# Side-chain recognition between an antibody Fv and the DNA mimic DMP19

A tryptophan, the first of an adjacent pair on a helix, was the most distinctive residue of this binding site. Around it lay acidic side chains, asparagines and tyrosines. The target was a DNA mimic protein DMP19 C-terminal domain-containing protein from Gammaproteobacteria.

Target sequence: MAQEYPASYDAVSEKYEAVGFSNLSEKEQAIYTIWWLEAEVNNGGFHQYFWNSSGDHAAFALKSLNNIGATKTASLLQQAIDVAFNGKLPESRLERQNHLKIDEVSKMDKLGDLDSEFYEYSENFYEMLDAYVAK

Starting Fv: VH: QVQLVQSGAEVKKPGASVKVSCKGSGYTFTSHFIHWVRQAPGQRLEWIGEINPKILVTKYNQKFKGRVTLTVDISASTAYMELSSLRSEDTAVYYCARLNKKLKHAFDIWGQGTLVTVSS VL: DVVMTQSPLSLPVTPGEPASISCRSSQSLLYEGDYYNVNWYLQKPGQSPQLLIYGNSNRASGVPDRFSGSGSGTDFTLKISRVEAEDVGVYYCMQNHVLLKTFGQGTKVEIK

Structure prediction before any mutation:
Amino acid sequence: MAQEYPASYDAVSEKYEAVGFSNLSEKEQAIYTIWWLEAEVNNGGFHQYFWNSSGDHAAFALKSLNNIGATKTASLLQQAIDVAFNGKLPESRLERQNHLKIDEVSKMDKLGDLDSEFYEYSENFYEMLDAYVAK
Amino acid sequence: QVQLVQSGAEVKKPGASVKVSCKGSGYTFTSHFIHWVRQAPGQRLEWIGEINPKILVTKYNQKFKGRVTLTVDISASTAYMELSSLRSEDTAVYYCARLNKKLKHAFDIWGQGTLVTVSS
Amino acid sequence: DVVMTQSPLSLPVTPGEPASISCRSSQSLLYEGDYYNVNWYLQKPGQSPQLLIYGNSNRASGVPDRFSGSGSGTDFTLKISRVEAEDVGVYYCMQNHVLLKTFGQGTKVEIK
Repeated sequence: MAQEYPASYDAVSEKYEAVGFSNLSEKEQAIYTIWWLEAEVNNGGFHQYFWNSSGDHAAFALKSLNNIGATKTASLLQQAIDVAFNGKLPESRLERQNHLKIDEVSKMDKLGDLDSEFYEYSENFYEMLDAYVAK
Repeated sequence: QVQLVQSGAEVKKPGASVKVSCKGSGYTFTSHFIHWVRQAPGQRLEWIGEINPKILVTKYNQKFKGRVTLTVDISASTAYMELSSLRSEDTAVYYCARLNKKLKHAFDIWGQGTLVTVSS
Repeated sequence: DVVMTQSPLSLPVTPGEPASISCRSSQSLLYEGDYYNVNWYLQKPGQSPQLLIYGNSNRASGVPDRFSGSGSGTDFTLKISRVEAEDVGVYYCMQNHVLLKTFGQGTKVEIK
């Protein structure tokens, strides 16, 4: 059953614009990074997520997914990091882009398979996020 | 026959709201995002936002945030776009479009368009 | 915002002749490989837009092979090898590289 996204992202996004990522609380950072993971993967797959600035927070998103109990989604993100970067997430966007420019058919097929798994929404990580934030 | 069929033209006064419907047929409605795009007279196409009908998550062009609401009725295979606090510059043809992930996230099917006229 | 700039904005053509439409983006939409997030749409008179080219160079189902797309970096081109009367309308490029989708101004193709 589909679930509507909670309005808490709008407030977090406004705060981010005012004070930057590091001045968000841990719960606010979880909201922000999970929202952008979902938005970018749905717009253009894990390849787009890692290519764009949203990928700067991939380590935080992975930690946050585990913290909220979304372990299936966390596993997908970890597998995408493994495929794209041989398990070592680069420290900068430029380095991520350089790794992604080496487009092999097998890498692109594997990322595409992970995208397809993500699009199943096999766990409702927004519901889990809401529950986590409410604690 | 994959189709998106939109509701008919609307005439509204400034400050009112409009709700345009977009009914999908010929495919599994929840398998594709629905996007909304408008075209004011003599202007380029302008993206409004998107909705994932499977989990009801929305994303909006910041220009319209606070005035636009995208919803779906899954049982009716219908998406809706509501635009509030209408102004004369909101006069446009409003389109719904289906995103196809297999076509590199292109819009492969478009509704016929709904003319919304806002006049004082 | 990624700005998409088309040229020409008006393109009168003679049937049977080639036509070429340019689209330039304010930032790179491509890197090497298949991640070309540029689409081309045709809006025939009185109709809604229809997809012609997706991913820079792939023809949509039912689109004749006289249409082709190409480009890299910030410069993209739609070519029609032999214009037919049914090809009249407004052609739009669109980028889907970032969440905020943006379109070019349109190029009106019409018969001389």

All structures were predicted, and each outcome came from comparing computed interfaces, with nothing measured. Each mutant was made from, and judged against, the best design up to that point, called the reference. Numbering is sequential along each chain. Antibody residues are marked VH or VL, and unmarked residues belong to the target.

## 1. VL Val98Pro

VL Val98Pro, in CDR-L3, gave a far better predicted binder. The valine had only grazed the target's Asn43, whereas proline packed against Trp36, Ala39 and Asn43. Its compact ring probably fitted the helix surface while restraining the loop. The Fv also shifted, gaining hydrogen bonds to Asn124 and Arg93 and losing one to Asn43. This mutant became the reference.

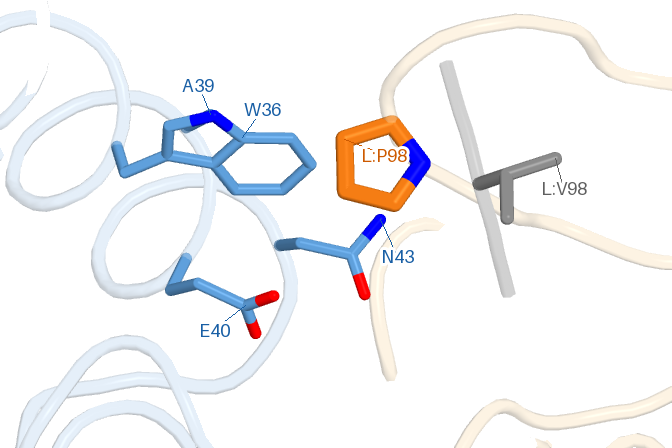
VL Val98Pro, with the old Fv laid onto the new pose, showing the old side chain in gray, the new in orange, and target Trp36, Ala39, Glu40 and Asn43 in blue. Here and below, any dashes link polar atoms that lie close in one sampled model; the discussion ignores those that don't recur across predictions.

## 2. VH Asn52Leu and VH Leu56Trp

Combining VH Asn52Leu and VH Leu56Trp in CDR-H2 caused a large predicted loss. The new leucine rested on Tyr121, which asparagine had scarcely reached. The tryptophan kept the contact with Ala2 but lost a main-chain hydrogen bond with Gln3, and the bond from the VH Ile55 backbone to Asn124 disappeared. Neither change could be blamed separately.

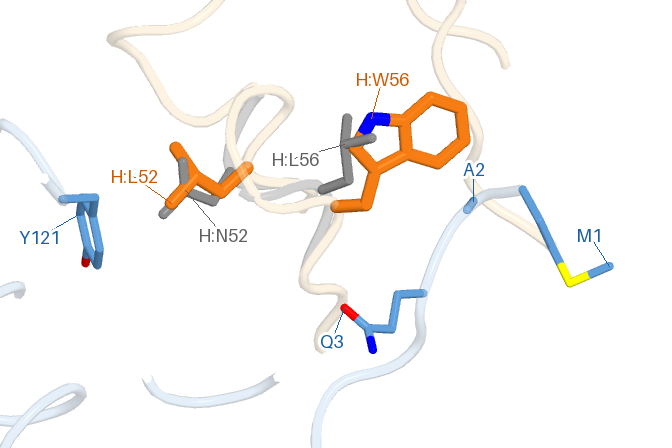
VH Asn52Leu and VH Leu56Trp with target Met1, Ala2, Gln3 and Tyr121.

## 3. VL Tyr35Ile

VL Tyr35Ile, in CDR-L1, left predicted binding about the same. The hydrogen bond to Asn52 survived, as it came from the antibody backbone. Added packing against Trp51 brought no evident benefit, and the reference kept its tyrosine.

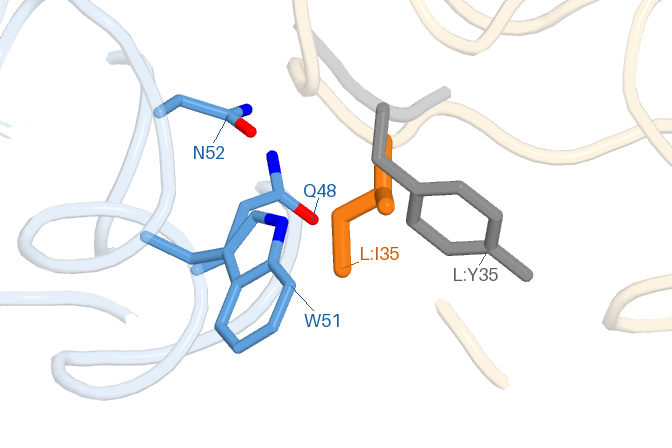
VL Tyr35Ile beside target Gln48, Trp51 and Asn52.

## 4. VL Leu99Phe

With VL Leu99Phe, in CDR-L3, the modelled interface deteriorated. Leucine had touched the target's Tyr9, Trp35 and Trp36, but phenylalanine retained only Trp35. The flat ring apparently fitted this aromatic cluster less well than a branched chain, and a new hydrogen bond from VL Asn96 to Asn43 did not compensate.

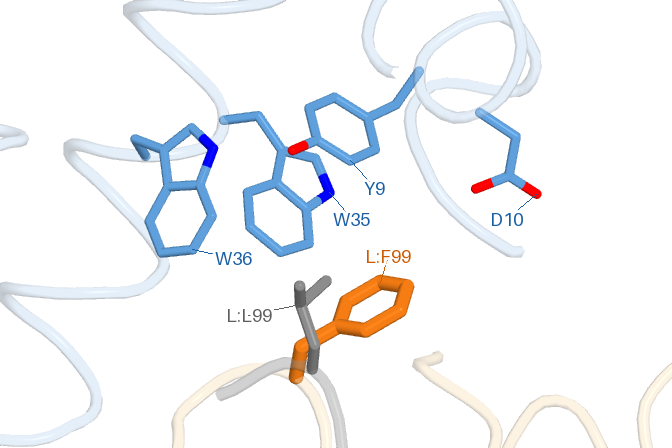
VL Leu99Phe with target Tyr9, Asp10, Trp35 and Trp36.

## 5. VH Asn52Glu

VH Asn52Glu made a much poorer predicted binder. Like leucine in mutant 2, glutamate lay against Tyr121 while VH Ile55 lost its bond to Asn124. The shared pattern suggested that extra bulk here disturbed CDR-H2, and a negative charge may also have been unwelcome near an acidic surface.

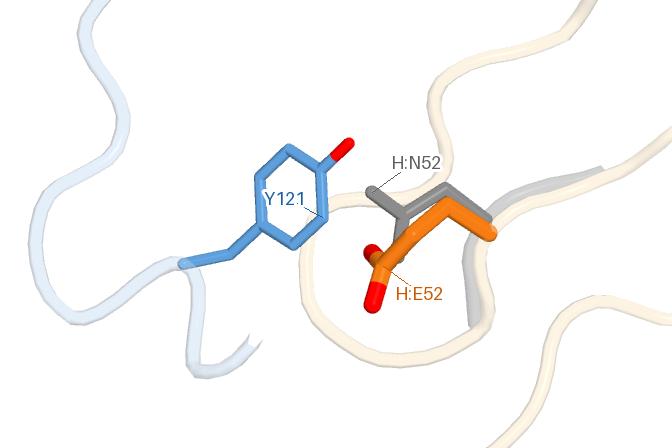
VH Asn52Glu next to target Tyr121.

## 6. VH Leu56Ile

VH Leu56Ile produced no clear predicted gain or loss and was not retained. Leucine had contacted Ala2 and formed a main-chain bond with Gln3, whereas isoleucine merely brushed Gln3. These contacts with the target's N-terminus therefore seemed dispensable.

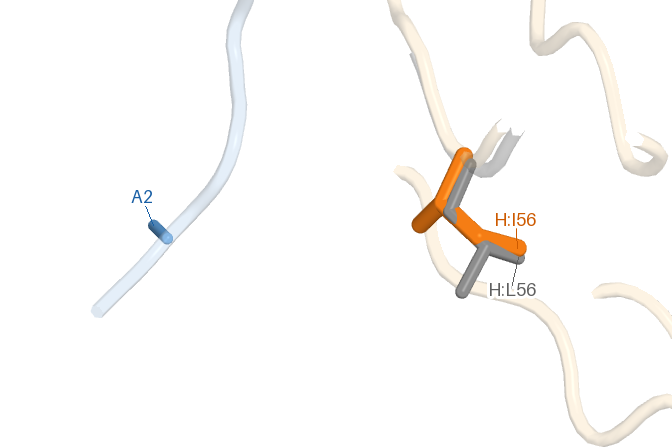
VH Leu56Ile near target Ala2.

## 7. VH Lys59Gly

A large predicted loss followed VH Lys59Gly in CDR-H2. Lysine had lain against the target's Trp35 and formed a salt bridge with Glu38, a double role suited to a hydrocarbon stem with a charged tip. Glycine supplied neither interaction and made only a glancing contact with Pro6.

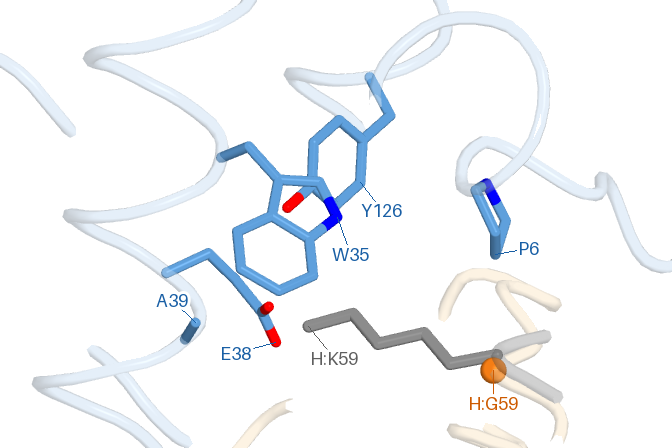
VH Lys59Gly with target Pro6, Trp35, Glu38, Ala39 and Tyr126.

## 8. VL Tyr35Trp

VL Tyr35Trp was essentially neutral in the prediction, so the reference stood. The backbone bond to Asn52 again persisted. Tyrosine, isoleucine and tryptophan served about equally, suggesting that this position worked mainly through its main chain.

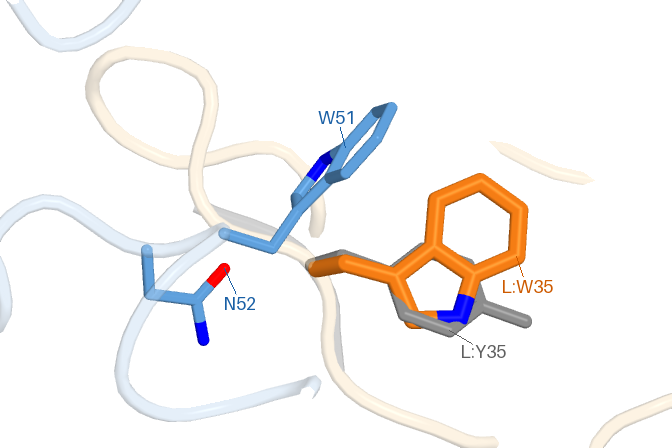
VL Tyr35Trp beside target Trp51 and Asn52.

## 9. VH Lys59Met

VH Lys59Met made the modelled interface deteriorate sharply. Methionine preserved the packing against the target's Trp35 but could not form the salt bridge with Glu38. Because it approximates lysine's shape without the charge, the result pointed to the ion pair as the important feature.

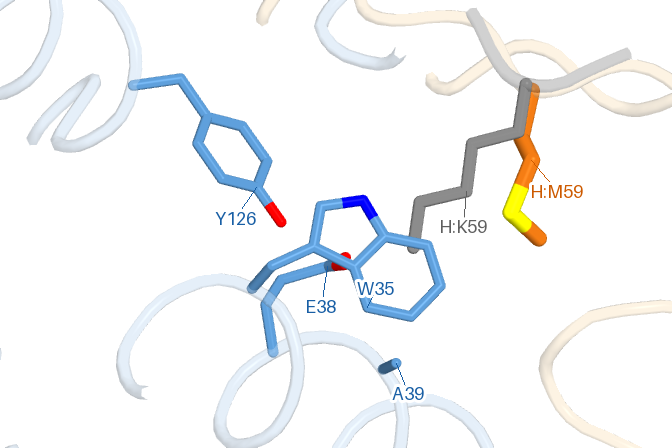
VH Lys59Met with target Trp35, Glu38, Ala39 and Tyr126.

## 10. VH Lys101Gln

VH Lys101Gln, in CDR-H3, yielded a predicted gain and became the reference. Glutamine kept lysine's contact with Tyr119 and added a hydrogen bond to Asn42, plausibly because an amide can both donate and accept. Nearby, VH His105 exchanged a bond to the Asn43 backbone for one to Asn42.

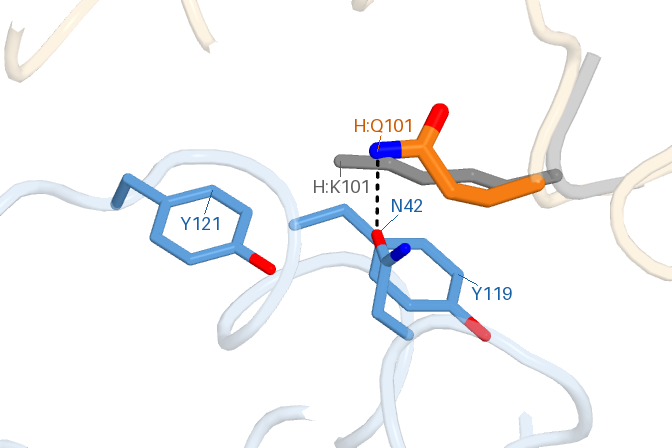
VH Lys101Gln with target Asn42, Tyr119 and Tyr121.

## 11. VH Val57Ser

The CDR-H2 mutant VH Val57Ser was a poorer predicted binder. Serine still touched Tyr5 and Tyr126, but a small polar group probably suited their rings less well than valine's methyl groups. The hydrogen bonds from VH Gln101 and VH His105 to Asn42 also vanished, so part of the cost may have been indirect.

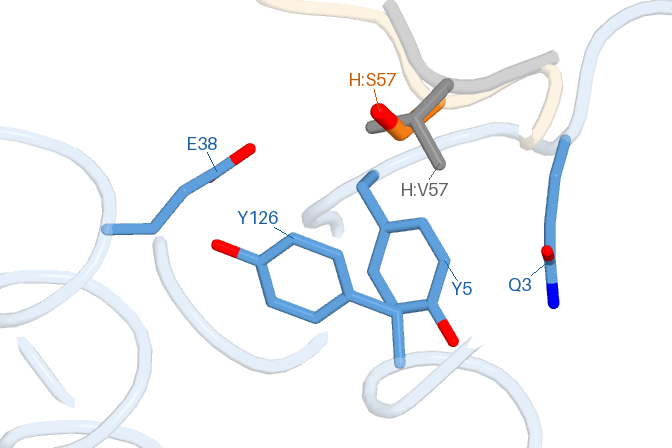
VH Val57Ser among target Gln3, Tyr5, Glu38 and Tyr126.

## 12. VL Pro98Thr

VL Pro98Thr brought a large predicted loss. Proline's contacts with Trp36, Ala39 and Asn43 dwindled to a light touch on Asn43, the Fv moved, and the VL Glu32 backbone lost its bond to Arg93. Threonine thus resembled the similarly branched starting valine, supporting a specific role for the ring.

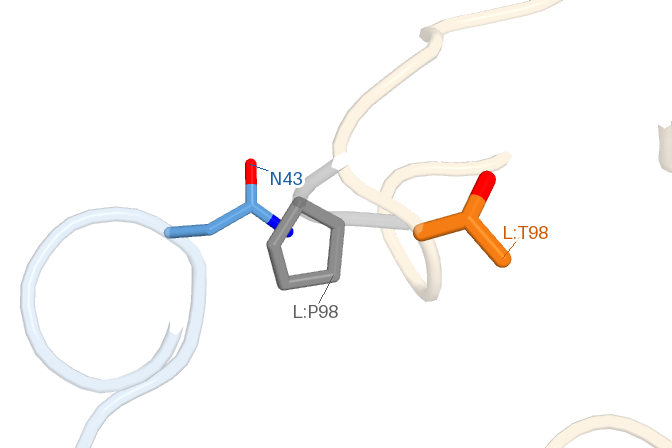
VL Pro98Thr near target Asn43, with the old Fv laid onto the new pose.

## 13. VH His105Gln

After VH His105Gln, in CDR-H3, the modelled interface was about as good as before, and histidine stayed in the reference. Glutamine likewise packed against Asn42 and Asn43, although its hydrogen bond went to the Asn42 backbone. Either polar arrangement appeared acceptable.

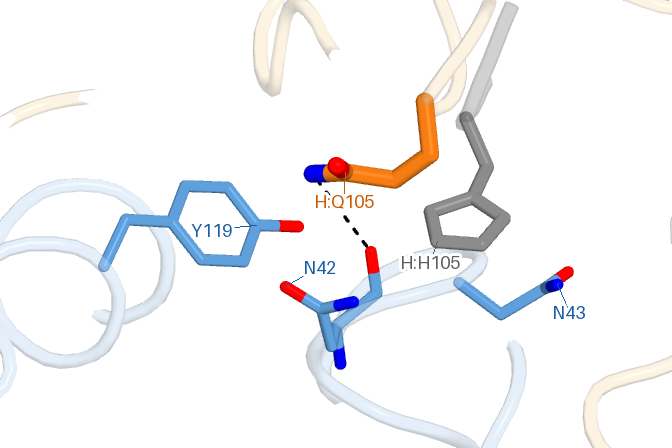
VH His105Gln with target Asn42, Asn43 and Tyr119.

## 14. VH Lys59Ser

VH Lys59Ser gave a far poorer predicted binder. Serine made no lasting contact with the target, leaving Trp35 and Glu38 without their lysine partner. The Fv repositioned, rearranging its contacts from Tyr119 to Tyr121. What all three replacements of this lysine shared was the missing salt bridge.

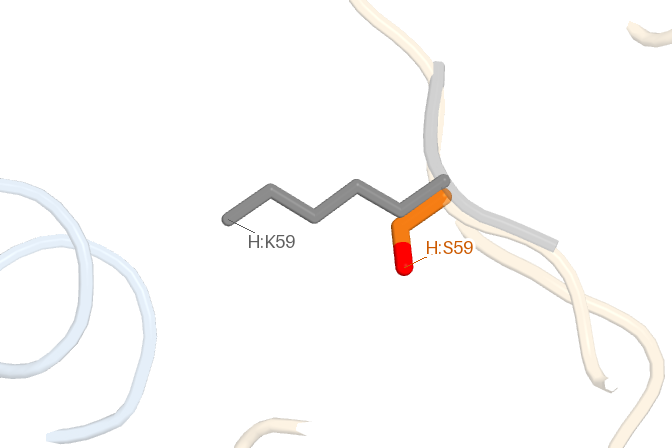
VH Lys59Ser, with the old Fv laid onto the new pose and no target residue near enough to draw.

## 15. VH Leu99Ile and VH His105Ser

With VH Leu99Ile and VH His105Ser together in CDR-H3, the modelled interface improved, and both changes entered the reference. Isoleucine, like leucine, hardly reached Asn42. Serine bonded to the Asn42 backbone but gave up histidine's packing, while framework residue VH Gln62 gained a hydrogen bond to Asp10. These contacts did not clearly explain the gain, and neither change was tested alone.

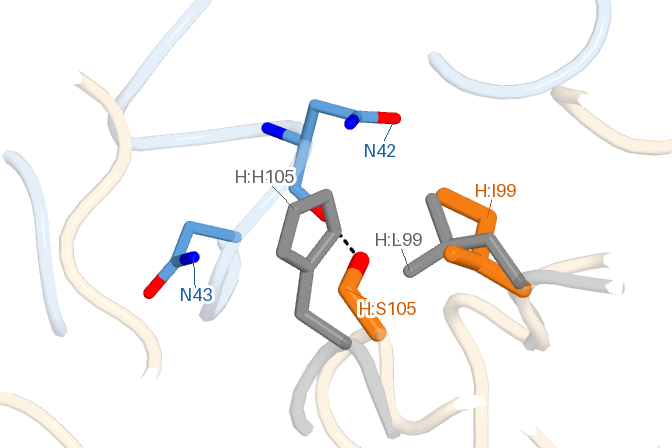
VH Leu99Ile and VH His105Ser beside target Asn42 and Asn43.

## 16. VH Thr58Val

VH Thr58Val, in CDR-H2, made no appreciable predicted difference and was not kept. The main-chain bond with Gln3 remained, while the hydroxyl's bonds to the backbones of Gln3 and Glu4 gave way to packing on those residues. The exchange seemed roughly even.

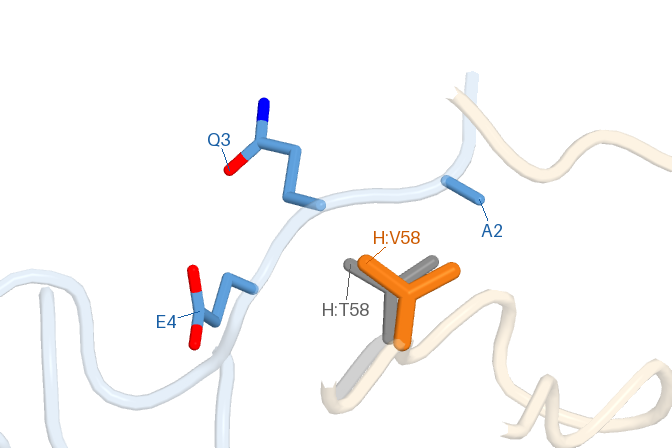
VH Thr58Val alongside target Ala2, Gln3 and Glu4.

## The final design and the target's preferences

Mutant 15 was the best design overall and a far better predicted binder than the starting Fv. It carried VL Val98Pro, VH Leu99Ile, VH Lys101Gln and VH His105Ser.

Final Fv: VH: QVQLVQSGAEVKKPGASVKVSCKGSGYTFTSHFIHWVRQAPGQRLEWIGEINPKILVTKYNQKFKGRVTLTVDISASTAYMELSSLRSEDTAVYYCARINQKLKSAFDIWGQGTLVTVSS VL: DVVMTQSPLSLPVTPGEPASISCRSSQSLLYEGDYYNVNWYLQKPGQSPQLLIYGNSNRASGVPDRFSGSGSGTDFTLKISRVEAEDVGVYYCMQNHPLLKTFGQGTKVEIK

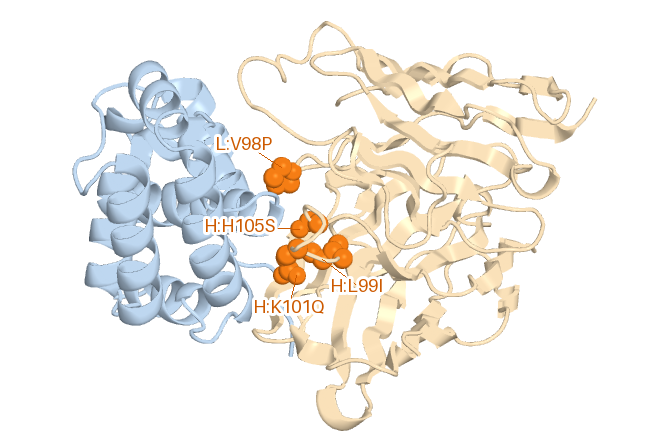
The final complex, with the target in pale blue, the Fv in pale orange and side chains that differ from the start as orange spheres.

The predictions favored a close match to the target's helical surface from Trp35 to Asn43. That meant proline at VL 98 against Ala39 and Asn43, leucine at VL 99 on the paired tryptophans, and lysine at VH 59 to pair with Glu38. Around Asn42 they favored neutral hydrogen-bonding groups: glutamine at VH 101, and serine at VH 105 when accompanied by isoleucine at VH 99. In CDR-H2 they preferred a nonpolar valine at VH 57 and a small asparagine at VH 52.

VL 35 accepted other large hydrophobic residues, and VH 56 and VH 58 tolerated conservative changes. The changes to avoid, on this computed evidence, were removing the charge at VH 59, replacing the VL 98 proline, enlarging VH 52, making VH 57 polar and placing an aromatic ring at VL 99.